Side-chain replacements in a minibinder against a CYTH domain-containing protein

The target was a CYTH domain-containing protein from unclassified Candidatus Peregrinibacteria, and the sequence used may represent a single domain of it.

Target sequence: MQEIELKFLEINKEALVKKLTVKKAKKTFEGLMKVAYFDQADGRIKKADELFRLRDIGNGQVEITYKANPRIKDGCKVYDESEVLSENFELLCQILIKAGLKRTIYYEKKRLQYEYDGVKFEIDEHPRIPVFVELEIKNSQKLDQIIKEFDLGEYETSNLSIAKLVATKYKKVKLNGLKFNKKIAKTNFIQ

The starting design was a minibinder of 64 residues: MSLFDQMYPSEQQRYLGAKARVGWFDMKLAENGKLSEELQAKYERAKRELVQTIRELEEEVAAQ

Backbone model:
């Protein structure tokens, strides 16, 4: 069985972080991440149900990802994925634009990540979307344990991508253009 | 091989999430005797999701 990956939606970030801290979970990442999708002017990548993504993962590295040849396998959409690591998110975007591609989606998120008892907690904050945590868990017994330990059972779960989650649950929000405001950023960093 | 083991990974994740949530609510109800109105509404929604995931998975397995 593959690892369990589930989002818990609309969580109280401060309460969860306090519990993680009290339980001595290890903070493994904290940073701003930038995500950009690219297509040709005629939209052919989206029409083929493929995607071309650059993702600044907040540690000086940029993921360059192409997902090709979508198909249904065992009831799930699967892709042939090509991914490499690079650097310099802004220059890569400029290169692709000069090469004739169009940036079709751009959004930002803040990620705070912990590891606890073999479980990865990815706390994601997007502008205008309630905070969610994604767990990567080895098996159902561990899932039950973590839900009980952290009182996560009250929160709705989802296995949807952020794009699909926004399109279905947060329909009044457009993923493209979700950026942190500089005025809001000053307020968010008040000590 | 159990029905669960015949499920696709995405179906397993949805099922396990729904099952774990219902279990958490069952535990809280047993501990407290009742749930607040807000938590009761969430519990009913979690139960519906669990039933729905089971029904969808049974239909998909039968269609294989």
């Amino acid at each position: 069985m593959q690892e369990i990956e589930l989002k818990f939606l609309e969580i109280n970030k401060e309460a969860l972080v306090k519990k993680l801290t009290v339980k001595k979970a290890k903070k493994t990442f904290e940073g701003l991440m930038k995500v950009a999708y690219f297509d040709q002017a005629d939209g052919r990548i989206k029409k083929a149900d493929e995607l071309f993504r650059l993702r600044d993962i907040g540690n000086g590295q940029v993921e360059i990802t192409y997902k090709a040849n979508p198909r249904i396998k065992d009831g799930c959409k699967v892709y042939d994925e090509s991914e490499v690591l690079s650097e310099n998110f802004e220059l890569l975007c400029q290169i692709l634009i000069k090469a004739g591609l169009k940036r079709t989606i751009y959004y930002e998120k803040k990620r705070l990540q912990y590891e606890y008892d073999g479980v990865k907690f990815e706390i994601d904050e997007h502008p205008r979307i309630p905070v969610f945590v994604e767990l990567e868990i080895k098996n159902s017994q561990k899932l039950d344990q973590i839900i009980k330990e952290f009182d996560l059972g009250e929160y709705e779960t989802s296995n949807l991508s952020i794009a699909k989650l926004v399109a279905t649950k947060y329909k009044k929000v457009k993923l493209n253009g979700l950026k942190f405001n500089k005025k809001i950023a000053k307020t968010n960093f008040i000590q | 091989m159990s029905l669960f083991d015949q499920m696709y990974p995405s179906e397993q994740q949805r099922y396990l999430g729904a099952k774990a949530r219902v279990g958490w609510f069952d535990m809280k109800l047993a501990e407290n005797g009742k749930l607040s109105e807000e938590l009761q509404a969430k519990y009913e929604r979690a139960k519906r999701e669990l039933v729905q995931t089971i029904r969808e998975l049974e239909e998909e397995v039968a269609a294989q």

The site on the target comprised the N-terminal residues, a loop at Asp74 and Gly75, a helical surface from Ser140 to Lys148, and the stretch from Asp151 to Asn159. The binder faced it mainly with the first of its two helices. All structures and changes in binding described here were computed, and none was measured experimentally. Each variant was made from, and compared with, the best design up to that point, termed the baseline.

1. The first variant changed binder Tyr8 to Asn and Pro9 to Gly. Tyr8, in the loop before the first helix, had rested against target Asp74 and Gly75, and Pro9, at the start of that helix, against target Gln2. The modelled interface improved, and both replacements were carried forward. Asn8 kept the loop contacts, while the Gly9 backbone formed hydrogen bonds with target Gln2 and Asp74, and binder Ser10 gained one with target Asn159. Removing proline frees a backbone amide and may have let the helix end settle closer, although the effects of the two replacements could not be separated.

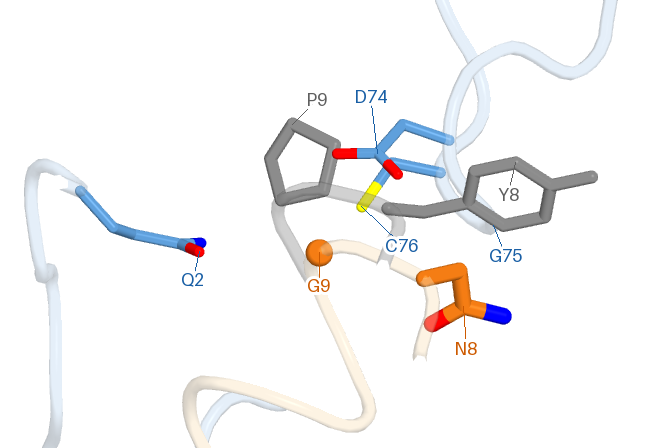
Binder Tyr8 to Asn and Pro9 to Gly beside target Gln2, Asp74, Gly75 and Cys76, with old side chains in gray, new ones in orange and target residues in blue. Each close-up shows one of several predicted models, with close polar atoms joined by dashes; a bond that most other predictions lack is treated as absent in the text.

2. In the first helix, binder Leu16 was changed to Val and Trp24 to His. Leu16 had touched target Ile4, while Trp24 had lain against target Ile147, Lys148, Gly153 and Glu154 and hydrogen-bonded to Asp151. This variant ranked far worse, and the baseline was retained. It could not be placed reliably on the target. Both new side chains were smaller, so a loss of buried surface was a plausible cause, but neither could be blamed individually.

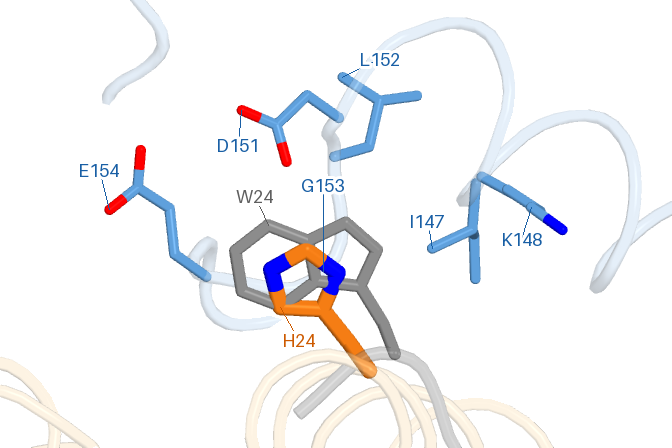
Binder Trp24 to His among target Ile147, Lys148 and Asp151 through Glu154.

3. Binder Phe25, a first-helix residue in contact with target Gly153 and Glu154, was changed to Tyr. The modelled interface deteriorated sharply, and the replacement was discarded. Tyr25 touched only Glu154, and contacts shifted along the helix, with binder Ala20 leaving target Leu143. The added hydroxyl may have been awkward to accommodate against this loop, though the contacts did not explain so large an effect.

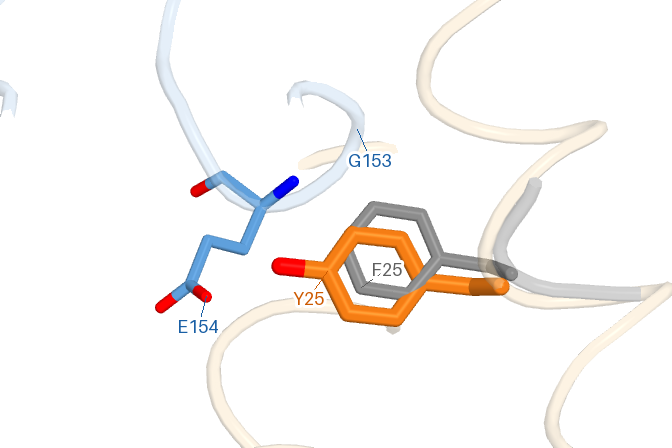
Binder Phe25 to Tyr next to target Gly153 and Glu154.

4. Midway along the first helix, binder Ala20, which had touched target Leu143, was changed to Phe. The variant was predicted to bind more tightly and became the baseline. Phe20 reached Ser140, Leu143, Asp144 and Ile147 on the target helix, and binder Leu16 picked up a contact with target Ser140. The aromatic ring probably covered a partly hydrophobic surface that a methyl group had left exposed.

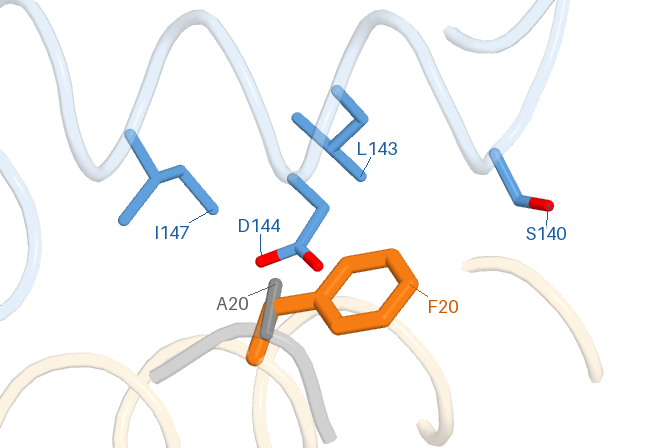
Binder Ala20 to Phe with target Ser140, Leu143, Asp144 and Ile147.

5. The next variant combined binder Arg21 to Met in the first helix with Leu39 to Phe in the second. Arg21 had hydrogen-bonded to the target backbone at Gly153, Glu154 and Tyr155, and Leu39 had touched Glu154. The pair ranked far worse and was not kept. No dependable binding arrangement emerged. Methionine cannot donate hydrogen bonds to backbone carbonyls as a guanidinium group does, which offered a likely explanation, although the added bulk at position 39 may also have mattered.

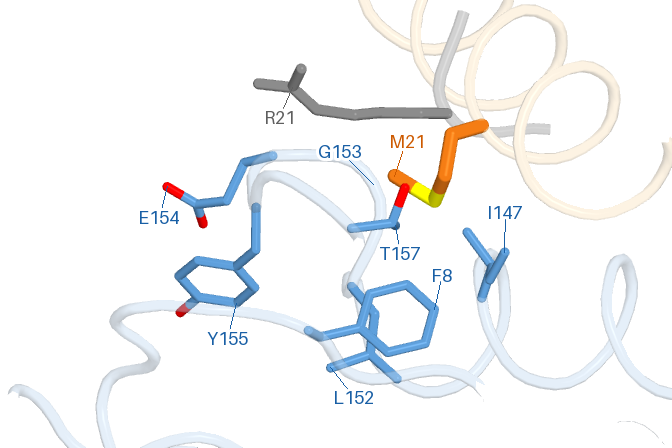
Binder Arg21 to Met, superimposed on the earlier design's pose, near target Gly153, Glu154, Tyr155 and Thr157.

6. Binder Gln13, early in the first helix, was changed to Arg. The glutamine had hydrogen-bonded to the backbone of target Glu3 and leaned on Ile4. Weaker binding was predicted, so Gln13 stayed. Arg13 lay against target Ile4 and Glu5 but lacked the hydrogen bond, suggesting that the shorter, neutral amide better matched the backbone at the start of this strand.

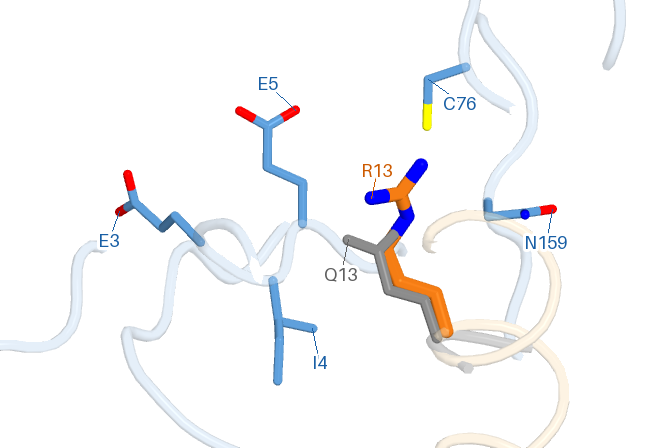
Binder Gln13 to Arg beside target Glu3, Ile4, Glu5 and Asn159.

7. Binder Glu11, near the start of the first helix and without any consistent target contact, was changed to Gln. This variant ranked better and was adopted as the baseline. Gln11 likewise made no lasting contact, but binder Ser10 now touched target Gly75, and binder Gln13 gained a hydrogen bond to target Asn159. The benefit appeared indirect, perhaps arising from the removal of a negative charge near an acidic part of the target.

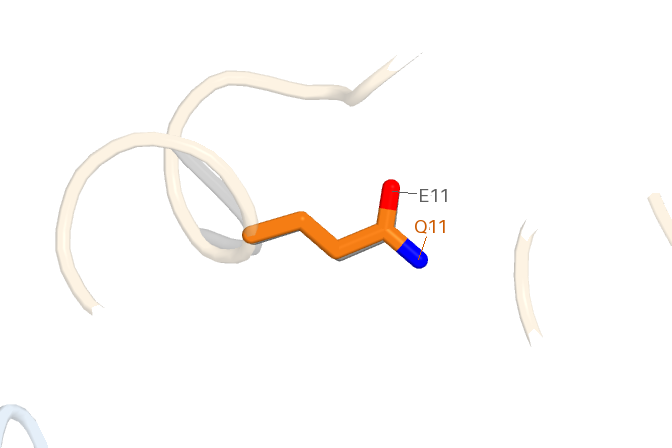
Binder Glu11 to Gln, with no target residue near enough to be drawn.

8. The neighbouring binder residue, Ser10, was changed to Gly. The serine had touched target Gly75, formed a backbone hydrogen bond with Asp74, and bonded to Asn159 through both backbone and side chain. The modelled interface deteriorated, and the baseline stood. Gly10 kept only the backbone bond to Asn159, and other contacts fell away, including that of binder Gln13 with the same target residue. The serine hydroxyl probably helped anchor this end of the helix, which glycine may also have made more flexible.

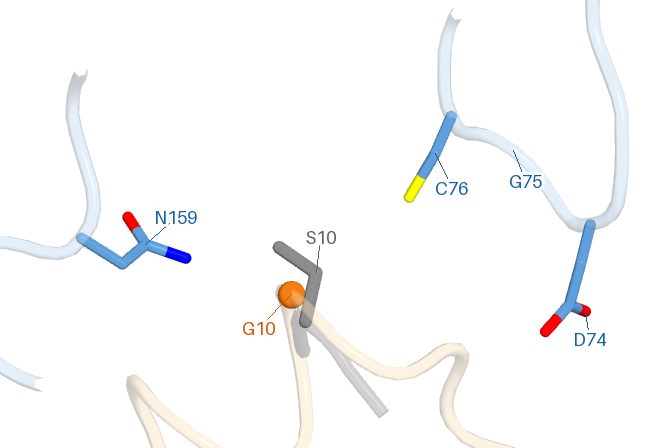
Binder Ser10 to Gly with target Asp74, Gly75, Cys76 and Asn159.

9. Binder Lys28, late in the first helix, had formed a salt bridge with target Asp151 and was changed to Glu. The variant was predicted to bind far more weakly and was set aside. Glu28 placed a carboxylate close to that of Asp151, and binder Ser10 lost contact with target Gly75. Turning an attraction into a repulsion was the most likely cause.

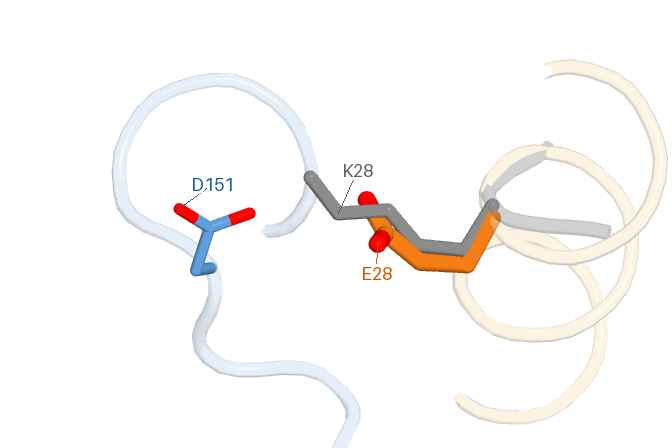
Binder Lys28 to Glu opposite target Asp151.

10. Two adjacent first-helix residues of the binder were changed together, Gly17 to Trp and Ala18 to Leu. Gly17 had only grazed target Leu6 and Thr157, and Ala18 had just reached Thr157. The result ranked far worse, leaving the baseline unchanged. The binder had no well-defined position on the target. The helix probably passed too close to the target here to admit large side chains, though either replacement could have been responsible.

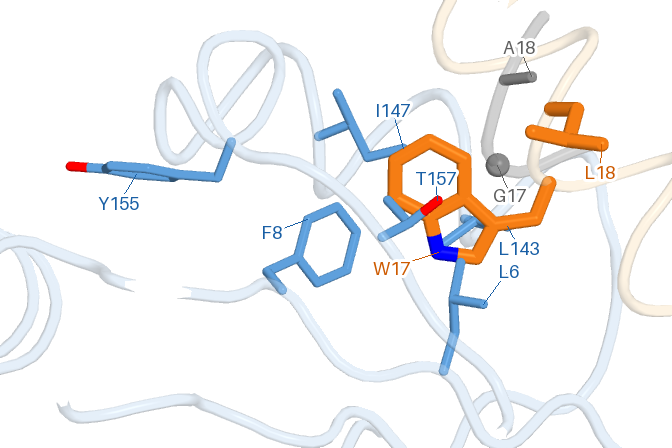
Binder Gly17 to Trp and Ala18 to Leu, overlaid on the earlier design's pose, with target Leu6, Phe8, Leu143, Ile147, Tyr155 and Thr157.

11. Binder Gly17 was changed to Ser, together with Arg21 to Lys. Gly17 had lain just within reach of target Leu6 and Thr157, while Arg21 had contacted the target segment from Gly153 to Thr157 and hydrogen-bonded to its backbone. Predicted binding was much weaker, and neither replacement was retained. Ser17 touched Leu6, but Lys21 touched only Gly153 and made none of those hydrogen bonds. Binder Ser10 also lost its bonds to target Asn159. Positive charge alone seemed unable to reproduce the bonding pattern of arginine, although crowding by Ser17 could have contributed.

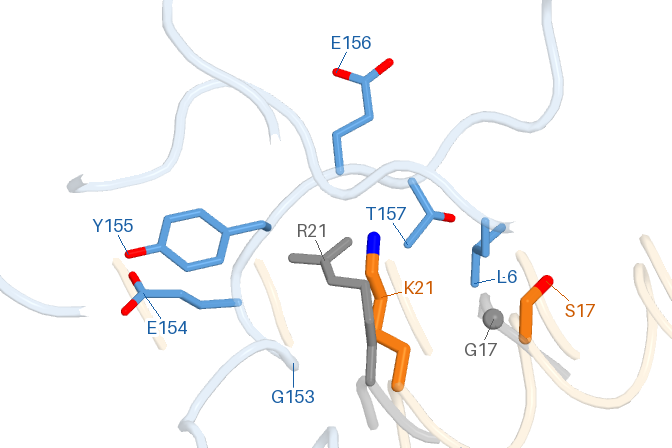
Binder Gly17 to Ser and Arg21 to Lys near target Leu6 and Gly153 through Thr157.

12. Binder Asn8, the loop residue resting against target Asp74 and Gly75, was changed to Gln. The variant ranked worse, and Asn8 was kept. Gln8 touched only Gly75, binder Gly9 lost a hydrogen bond to Asp74, and binder Ser10 and Gln13 lost contact with target Gly75 and Ile4, respectively. The extra methylene may have disturbed a close fit, a reading compatible with the earlier result involving the larger tyrosine.

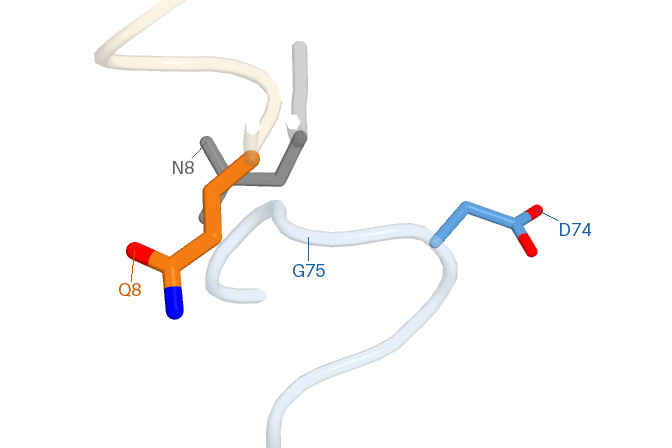
Binder Asn8 to Gln beside target Asp74 and Gly75.

13. In the second helix, binder Lys42, which had formed a salt bridge with target Glu154, was changed to Phe. A large deterioration of the modelled interface followed, and the variant was dropped. Its placement was too uncertain for contacts to be assigned. Phenylalanine offers no charge to pair with a carboxylate, so the lost salt bridge was a reasonable explanation.

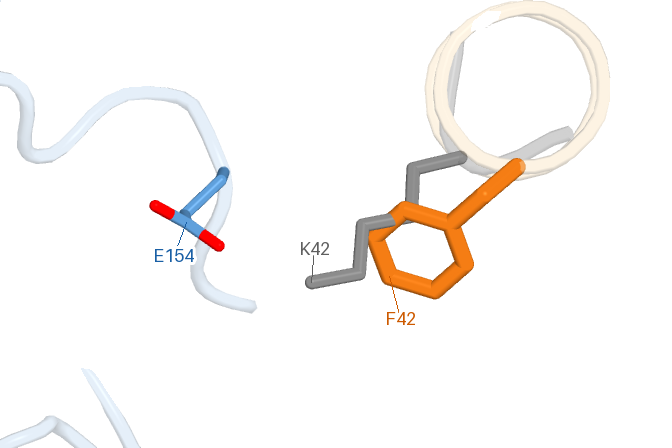
Binder Lys42 to Phe, superimposed on the earlier design's pose, next to target Glu154.

14. Binder Phe20 was changed to Ser and Phe25 to Trp. Phe20 had covered target Ser140, Leu143, Asp144 and Ile147, and Phe25 had rested on target Glu154. This combination ranked far worse and was not carried forward. The prediction gave no trustworthy arrangement of the complex. Serine presumably gave up hydrophobic coverage, while tryptophan, like tyrosine before it, may have been too large for position 25; their separate effects remained unknown.

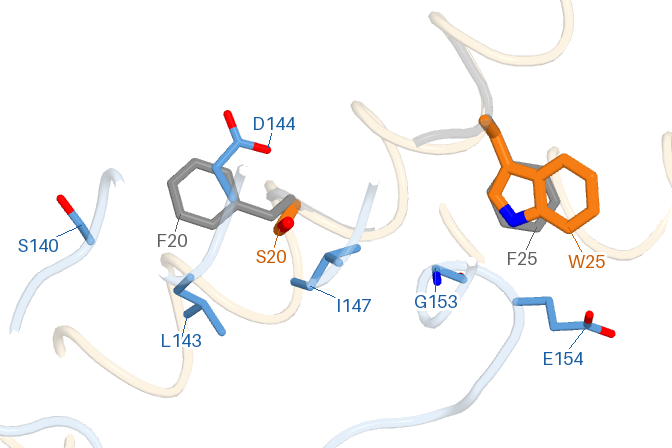
Binder Phe20 to Ser and Phe25 to Trp, overlaid on the earlier design's pose, with target Ser140, Leu143, Asp144, Ile147, Gly153 and Glu154.

15. Binder Phe20, with the same contacts on the target helix, was changed on its own to Ile. The variant was predicted to bind far more weakly, so the phenylalanine remained. Ile20 still touched target Leu143, Asp144 and Ile147 but missed Ser140. Binder Gln13 lost its hydrogen bond to target Asn159, and binder Glu49 came near the like-charged target Glu156. Hydrophobicity alone appeared insufficient, perhaps because a shorter, branched side chain seated the helix differently from a flat ring.

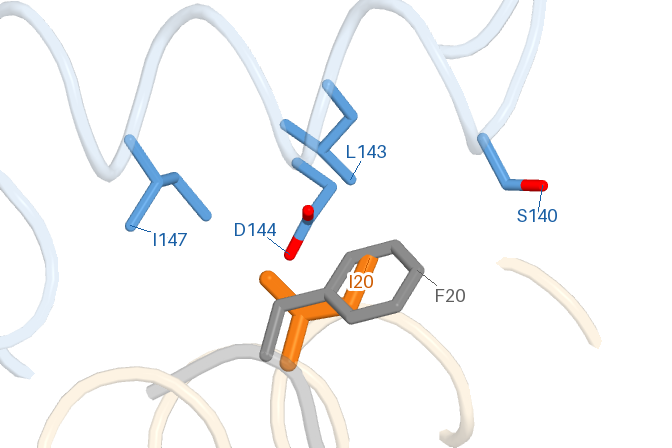
Binder Phe20 to Ile against target Ser140, Leu143, Asp144 and Ile147.

16. Binder Phe25 was changed to Leu and Lys28 to Ile. The former had touched target Glu154, and the latter had paired with target Asp151. The modelled interface deteriorated greatly, and the baseline was kept. No reliable binding position was found. Loss of the salt bridge would fit the earlier result at position 28, but removal of the aromatic ring could also have played a part.

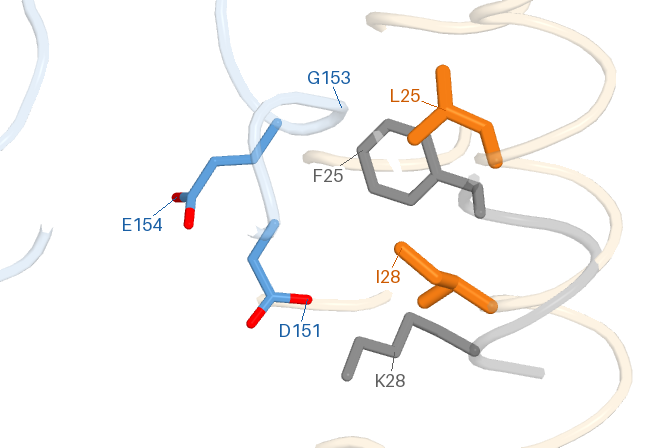
Binder Phe25 to Leu and Lys28 to Ile, superimposed on the earlier design's pose, near target Asp151, Gly153 and Glu154.

The best design overall was variant 7, which carried Tyr8 to Asn, Pro9 to Gly, Glu11 to Gln and Ala20 to Phe. It ranked far better than the starting design, and its interface was predicted with confidence.

Final sequence: MSLFDQMNGSQQQRYLGAKFRVGWFDMKLAENGKLSEELQAKYERAKRELVQTIRELEEEVAAQ

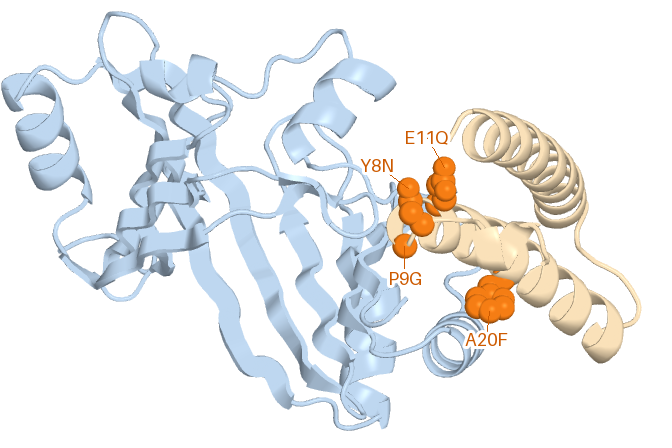
The whole final complex, with the target in pale blue, the binder in pale orange and the side chains that differ from the start as orange spheres.

Taken together, the predictions favored a binder whose first helix carried most of the interface. At its start, they favored compact residues (Asn8, Gly9 and Ser10) against the target loop at Asp74 and Gly75, a neutral Gln11, and a Gln13 amide bonding to target Glu3 and Asn159. Further along, the preferred design set the aromatic rings of Phe20 and Trp24 against the target helix, directed Arg21 at the target backbone from Gly153 to Tyr155, and rested Phe25 on target Glu154. Binder Lys28 and Lys42 supplied positive charges opposite target Asp151 and Glu154, respectively.

Single replacements in the binder argued against a longer side chain at position 8 or 13, glycine at 10, isoleucine at 20, a ring hydroxyl at 25, a negative charge at 28 and an uncharged ring at 42. Less certainly, because the evidence came from paired replacements, the predictions also disfavored bulk at positions 17 and 18, smaller residues at 16 and 24, and exchanging Arg21 even for lysine.